Side-chain edits in a nanobody designed against a PilZ domain-containing protein

The target, a PilZ domain-containing protein from Nitrospirota: MHSRGRLIPDARLRQRPSEDTTVTEQRQHVRYQVEFPAIFAGAPSGVGIVYNLGMGGCKVVSDLPVKTGIRFTVHLQTPEQPIAITIQAATVQWTLKHEFGVEFHEMLEQERTRLGQFLATQANVVP

The starting nanobody: QVQLQESGGGLVQAGGSLRLSCAASGNIDSLGLMGWYRQAPGKEREFVAAIGWAGVTAYADSVKGRFTISRDNAKNTVYLQMNSLKPEDTAVYYCASGGPRYWGQGTQVTVSS

A model of the two together, with the target as the first chain:
Amino acid sequence: MHSRGRLIPDARLRQRPSEDTTVTEQRQHVRYQVEFPAIFAGAPSGVGIVYNLGMGGCKVVSDLPVKTGIRFTVHLQTPEQPIAITIQAATVQWTLKHEFGVEFHEMLEQERTRLGQFLATQANVVP
Amino acid sequence: QVQLQESGGGLVQAGGSLRLSCAASGNIDSLGLMGWYRQAPGKEREFVAAIGWAGVTAYADSVKGRFTISRDNAKNTVYLQMNSLKPEDTAVYYCASGGPRYWGQGTQVTVSS
Repeated sequence: MHSRGRLIPDARLRQRPSEDTTVTEQRQHVRYQVEFPAIFAGAPSGVGIVYNLGMGGCKVVSDLPVKTGIRFTVHLQTPEQPIAITIQAATVQWTLKHEFGVEFHEMLEQERTRLGQFLATQANVVP
Repeated sequence: QVQLQESGGGLVQAGGSLRLSCAASGNIDSLGLMGWYRQAPGKEREFVAAIGWAGVTAYADSVKGRFTISRDNAKNTVYLQMNSLKPEDTAVYYCASGGPRYWGQGTQVTVSS
């Protein structure tokens, strides 16, 4: 049984100003529209699709059973790079059905540089 | 655009081993994350293991220490070495790619007691 189709961010996606309407979460980094898989290593471990990526975090679509506060390592399987970009520690900040947001906490300087270089090649900034 | 062909399934006694293979072709960006899922009769499909292009892995708790996922990027092939097999490992095993977006046809693994 395939319970998940491809997500279509068309009619539901409205251009909203990214001001303080999100209340408790402040974005300090630009977010880019991306779509690529990641591996989450921890308790639990699994996979997901990364969206809305910046230097400080991302949104994930996954069936991984997480809840707010879970920490894990994230391996970003970015396109065009054979070696994943590793976030040594990330924390789940929110969950909603099959989506969750993560905040990046620990990243080796080499990985931070690689993430920045990847993001610099992206054209589609998320407002 | 991605085609996945599993092989290596079969009947094996408990405690035995099998090695599954999945040959992949198509869009190379979709081959960055490859994995195995399984579905037993009457159950939902469940995650077994995944591997990224550079070899980073993840495993379901139920298979850690018994199963090993690996890949040969030159052949676009992913393997699942299954050791110390148990009757509860009986399932159709599916190769998957892209998080997953693409699925193979499945290969039956049956572990007899």

Residues are numbered sequentially along each chain, without an antibody numbering scheme. All structures and binding effects were computed rather than measured.

The site lay on target strands carrying P37, I39, V47, I49 and H75, bordered by loops containing E35, S45 and the stretch from Q77 to A84. At the start, binder L33 in CDR1 rested against target P37, I39 and V47, and framework F47 met target G46. In CDR2, W53, A54, V56 and A58 lay against target P82, I83, the I39/H75 pair and S45, respectively. In CDR3, R101 formed a salt bridge with target E35. Each step edited the best binder so far, called the reference, and was compared with it.

In the first step, L33F/P100Q was predicted to be an affinity-reducing change. Binder L33 had sat against target P37, I39 and V47, while P100 in CDR3 had no stable contact. The variant could not be placed reliably, so its contacts were unknown. A rigid phenyl ring may have fitted poorly, or losing proline may have loosened the loop. The start remained the reference.

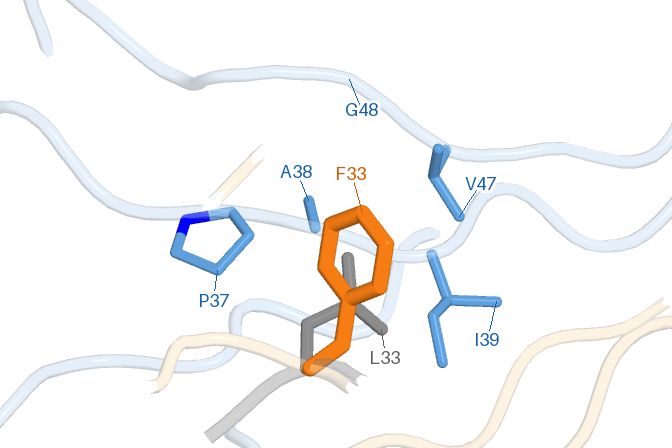
L33F, overlaid on the earlier pose near target P37, I39 and V47, with the old side chain gray, the new one orange and target residues blue. Only one of the repeated predictions is pictured each time, with dashes for its possible hydrogen bonds; the text follows the consensus of the predictions, so the two can differ.

Binding was next evaluated for V56N/G98F, which hurt it in the prediction. Binder V56 had touched target I39 and H75, and G98 in CDR3 had grazed target I49. Again no trustworthy pose emerged, so neither the new polar amide nor the large ring could be singled out. Both edits were dropped.

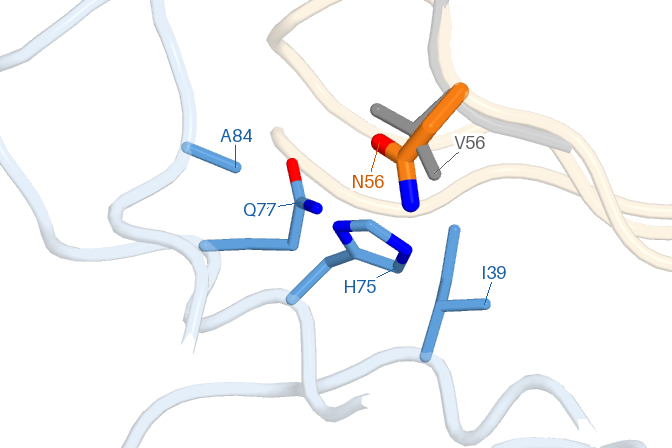
V56N, overlaid on the earlier pose near target I39, H75 and Q77.

L33H/G52S weakened predicted binding to the target. Binder G52 in CDR2 had only brushed target I39 and Q77, and the variant's placement was too uncertain to show new contacts. A polar histidine plausibly suited the nonpolar patch beneath L33 poorly, though it was not tested alone. The reference stood.

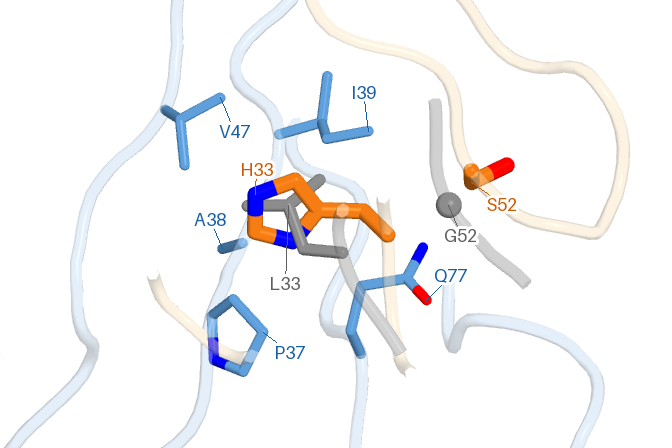
L33H/G52S beside target P37, I39, V47 and Q77.

The computed call for G52N/G98R was a large gain. Where glycine had offered almost nothing, binder N52 lay against target I39 and Q77 and hydrogen-bonded to Q77. Binder R98 reached across target P37 to the backbone of E35, a good use of a long aliphatic stem with a hydrogen-bond-donating tip. The pose shifted, bringing binder D29 in CDR1 to target P79 and the E80 backbone, and binder P100 to target I49. The two edits shared the credit, and the variant became the reference.

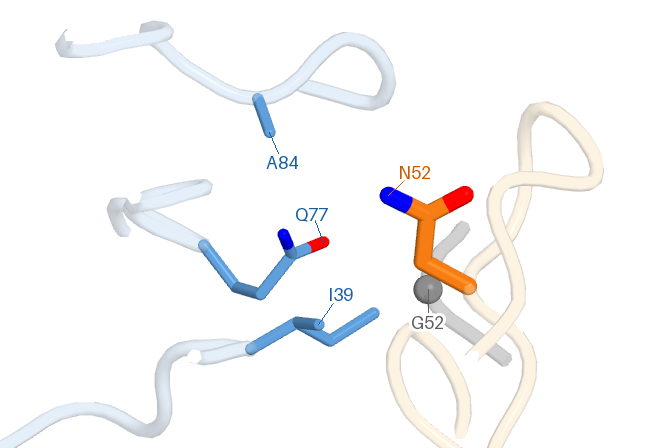
G52N beside target I39, Q77 and A84.

Bearing G32Y/V56N, the binder was predicted to hold the target more strongly. In CDR1, G32 had scarcely reached target Q77, whereas Y32 spread its ring against Q77, Q81 and P82. Binder N56 gave up valine's contact with target I39 but hydrogen-bonded to H75, and binder L33 gained target A38. Since V56N had also appeared in a losing pair, the ring was the likelier contributor, though this was not isolated. Both edits entered the reference.

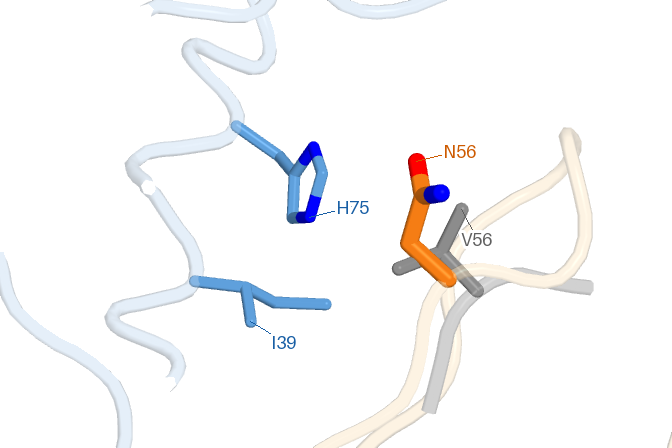
V56N beside target I39 and H75.

D29E/Y32F was an affinity-neutral change in the modelled complex. Binder F32 kept tyrosine's contacts with target Q77, Q81 and P82, suggesting that the hydroxyl mattered little. Binder E29 lost aspartate's P79 contact and backbone hydrogen bond and lay against target E80, bringing two negative charges together with no evident net cost. The reference was kept.

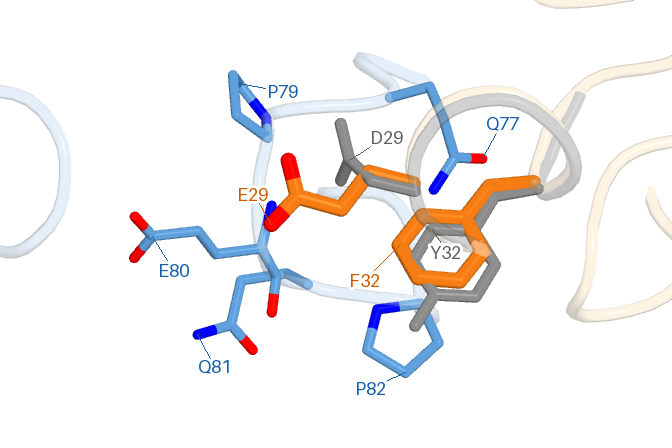
D29E/Y32F beside target Q77, P79, E80, Q81 and P82.

When L33M/G99S was evaluated, it neither helped nor hurt predicted binding. Binder M33 retained target P37, A38, I39 and Q77 but lost V47, so a flexible nonpolar chain seemed an adequate substitute for leucine. In CDR3, S99 skimmed target P37 and V47 as glycine had, along with I49. New hydrogen bonds from binder K64 to target S45 and the G42 backbone brought no net benefit, and neither edit was kept.

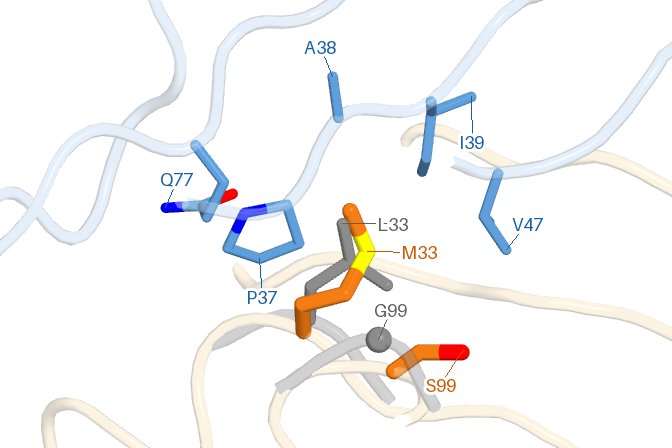
L33M/G99S beside target P37, A38, I39, V47 and Q77.

N52T/R101S sharply weakened computed binding. The binder adopted a different pose, in which T52 met target P37 in place of I39 and Q77. Binder S101, short and uncharged, lacked arginine's salt bridge to target E35 and only grazed target D63. Losing that charge pair may have freed the binder to move, but the branched threonine could also have contributed. The pair was discarded.

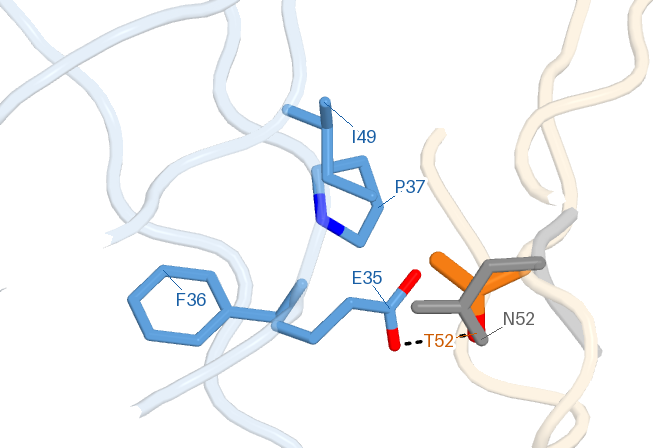
N52T near target E35, F36, P37 and I49, with the old binder overlaid on the new pose.

For N52S/N56V, the predicted call was no change. Binder S52 lost the hydrogen bond to target Q77 and made only faint contact there and at I39. Binder V56 traded the hydrogen bond to target H75 for renewed contact with I39, while binder A58 lost target G46. Neither asparagine therefore seemed indispensable, although opposing effects could have cancelled. The reference retained both.

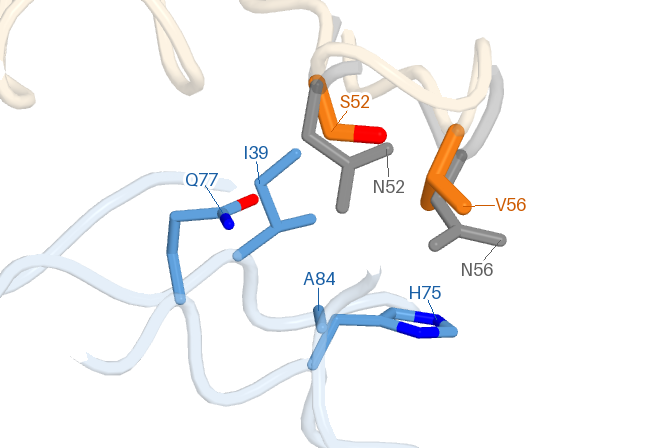
N52S/N56V beside target I39, H75, Q77 and A84.

With D29S/Y59F, the binder was expected to bind with about the same strength. Binder S29 stayed against target P79 without aspartate's hydrogen bond to the E80 backbone, which suggested that this bond was dispensable. Position 59 in CDR2 only brushed target S45, with or without its hydroxyl. The reference was unchanged.

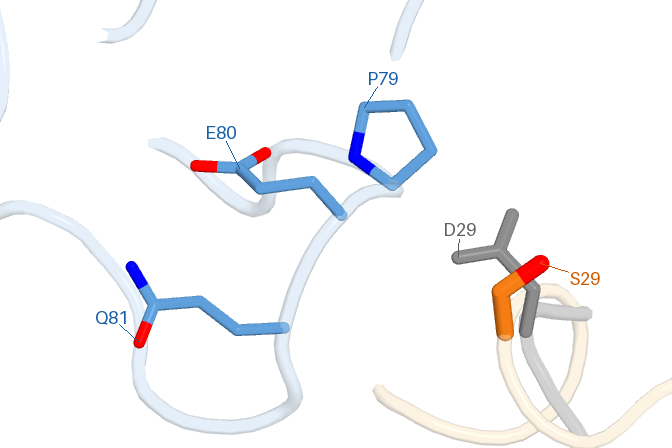
D29S beside target P79, E80 and Q81.

D29S/A58G was likewise an affinity-neutral change by computation. Binder S29 again kept target P79. Removing the methyl group of binder A58 exchanged its contacts with target S45 and G46 for glancing ones with I39 and S45, and binder K64 gained a hydrogen bond to the target G42 backbone. This edge of the interface appeared tolerant, but the edits were not adopted.

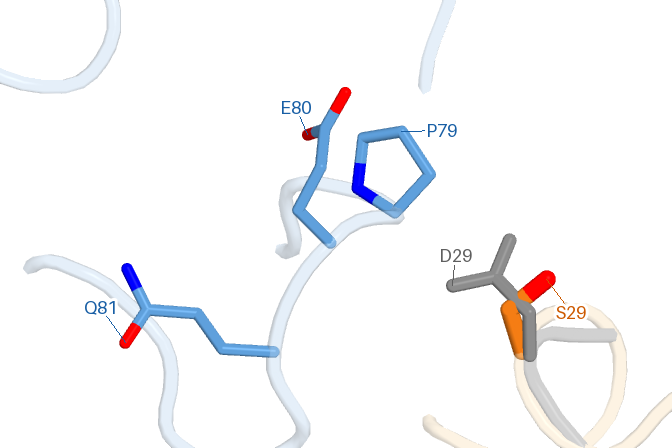
D29S near target P79, E80 and Q81.

Evaluation of A50I/A58G showed that it hurt modelled binding. In CDR2, A50 had just reached target V47, whereas I50 pressed against I39 and V47, and G58 again made only light contact. Elsewhere, binder D29 lost target P79, Y32 lost Q77 and L33 lost A38. Because A58G had been tolerated in the preceding step, isoleucine was the likelier cause, perhaps wedging CDR1 away from the target. The reference stayed.

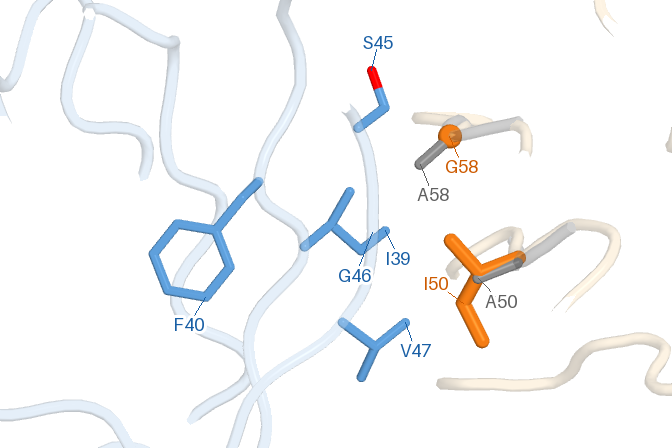
A50I/A58G beside target I39, S45, G46 and V47.

A50F/G99L weakened binding in the prediction. Binder F50 settled against target V47, and L99 covered target P37, V47, G48 and I49, where alanine and glycine had made little contact. Yet binder L33 lost target A38 and Q77. Nonpolar bulk matched the chemistry of this surface but apparently displaced contacts already in place. Neither edit was carried forward.

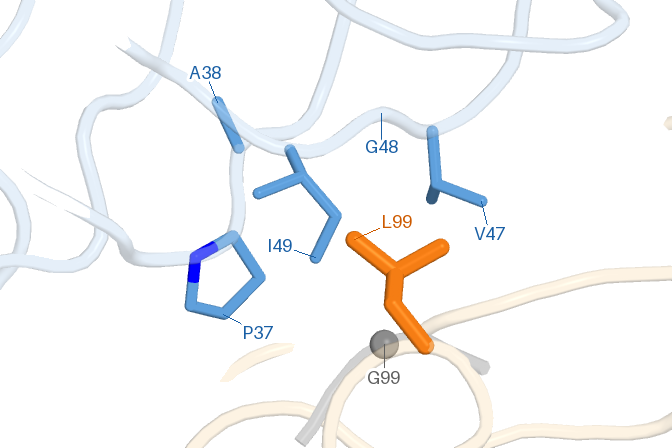
G99L beside target P37, V47, G48 and I49.

The computed call for D29V/I51V was a large loss. The pose shifted, and binder V29 had no lasting contact where aspartate had met target P79 and E80. In CDR2, V51 grazed target I39 just as isoleucine had. Since other replacements had given up aspartate's hydrogen bond harmlessly, the contacts did not explain the size of the loss. The reference was retained.

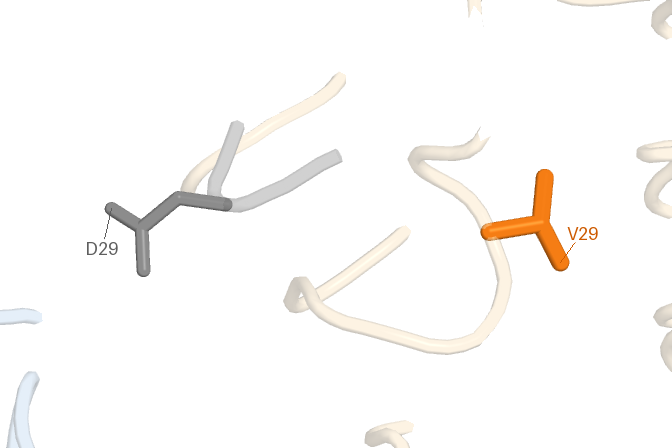
D29V, with the old binder overlaid on the new pose and no target residue close enough to be drawn.

Carrying L33M/W53G, the binder was predicted to bind less strongly. Binder M33 made the same contacts as in its earlier, neutral pairing, while G53 hardly reached the target P82 on which tryptophan had rested. Aromatic rings stack well against proline, so losing the indole was the more probable cause. The variant was set aside.

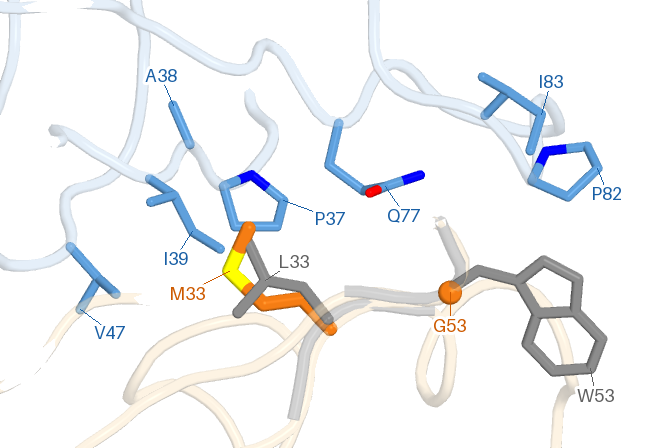
L33M/W53G beside target P37, I39, Q77, P82 and I83.

Y32L/A50I was an affinity-reducing change in the model. Binder L32 kept target Q77 and P82 but lost Q81, and I50 again pressed on target I39 and V47. Binder F47 gained target S45, but D29 lost P79, L33 lost A38 and A58 lost S45. The recurring losses at P79 and A38 pointed toward crowding by I50, leaving the cost of removing the ring uncertain. The reference did not change.

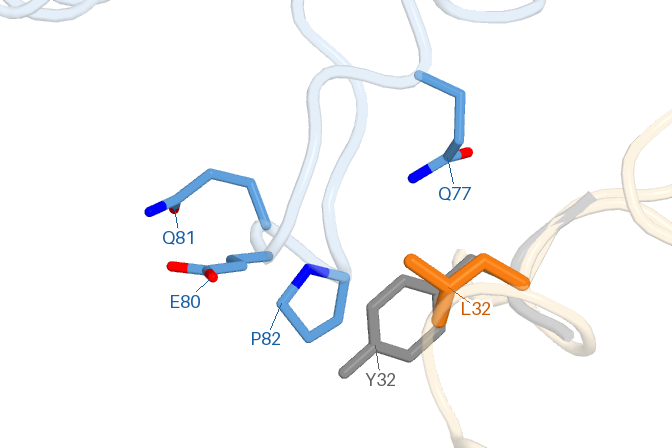
Y32L beside target Q77, E80, Q81 and P82.

D29T/T57I, once evaluated, neither helped nor hurt expected binding. Binder T29 merely brushed target E80, giving up aspartate's P79 contact and hydrogen bond. Position 57 in CDR2 stayed at the fringe of target I39 and A41 with either side chain. Threonine resembles valine in shape, so branching alone seemed unlikely to explain the D29V/I51V result. The edits were not kept.

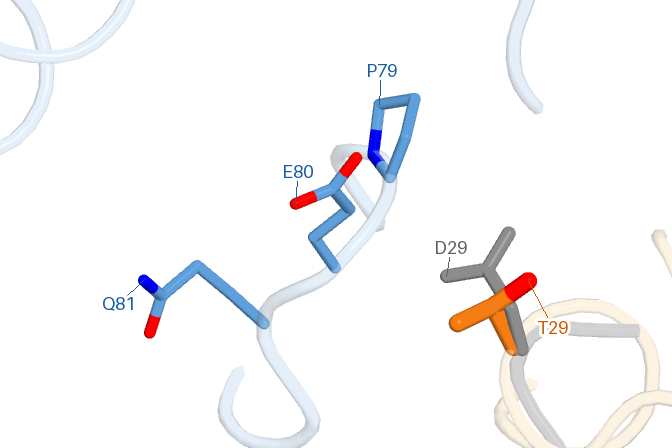
D29T near target P79, E80 and Q81.

L33F/I51R weakened modelled binding to the target. Binder F33 touched the same target residues as leucine, and R51, like isoleucine, only skimmed target I39. Binder Y59 gained a backbone hydrogen bond to target S45, but D29 lost P79, Y32 lost Q77 and R98 lost its bond to the E35 backbone. The ring may have propped the interface open, or the new charge may have disturbed CDR2. The reference was left as it was.

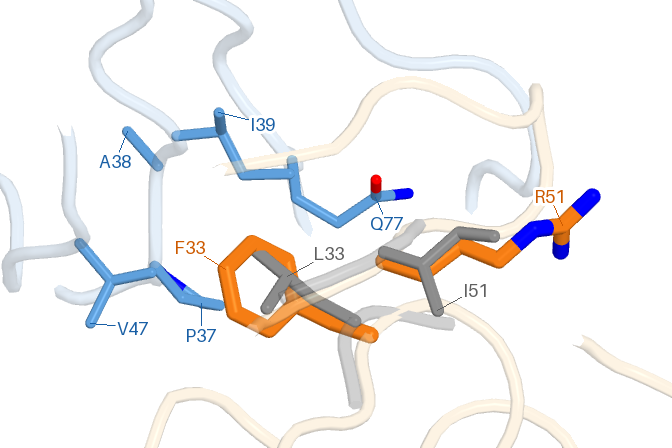
L33F/I51R beside target P37, A38, I39, V47 and Q77.

The best design overall carried G32Y/G52N/V56N/G98R. It was predicted to bind far better than the start, with a confidently modelled interface.

Its sequence: QVQLQESGGGLVQAGGSLRLSCAASGNIDSLYLMGWYRQAPGKEREFVAAINWAGNTAYADSVKGRFTISRDNAKNTVYLQMNSLKPEDTAVYYCASRGPRYWGQGTQVTVSS

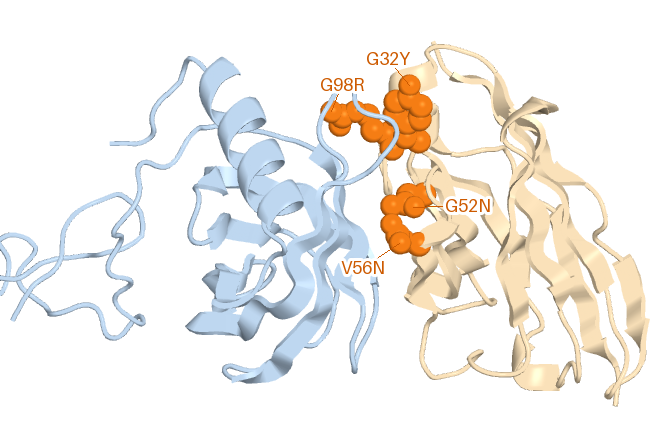
The final complex, with the target pale blue, the binder pale orange and the side chains that differ from the start as orange spheres.

The predictions favored a flexible nonpolar side chain at binder position 33, leucine or methionine, over target P37, A38 and I39. They favored aromatic rings at binder 32 and 53 around target P82, with tyrosine or phenylalanine serving at 32. Arginines at binder 98 and 101 addressed the backbone and charge of target E35, though neither was tested alone. Asparagines at binder 52 and 56 supplied hydrogen bonds to target Q77 and H75, but serine and valine together did about as well. Binder position 29 accepted aspartate, glutamate, serine or threonine.

The predictions disfavored enlarging binder A50, putting a ring at 33 and stripping W53 to glycine. Pairs that altered I51, replaced R101, or introduced V29, F98 or L99 also fared worse. Because every edit came with a partner, these assignments remained inferences. On this target, added bulk was favored where it reached open surface, and disfavored where it cost neighboring residues their contacts.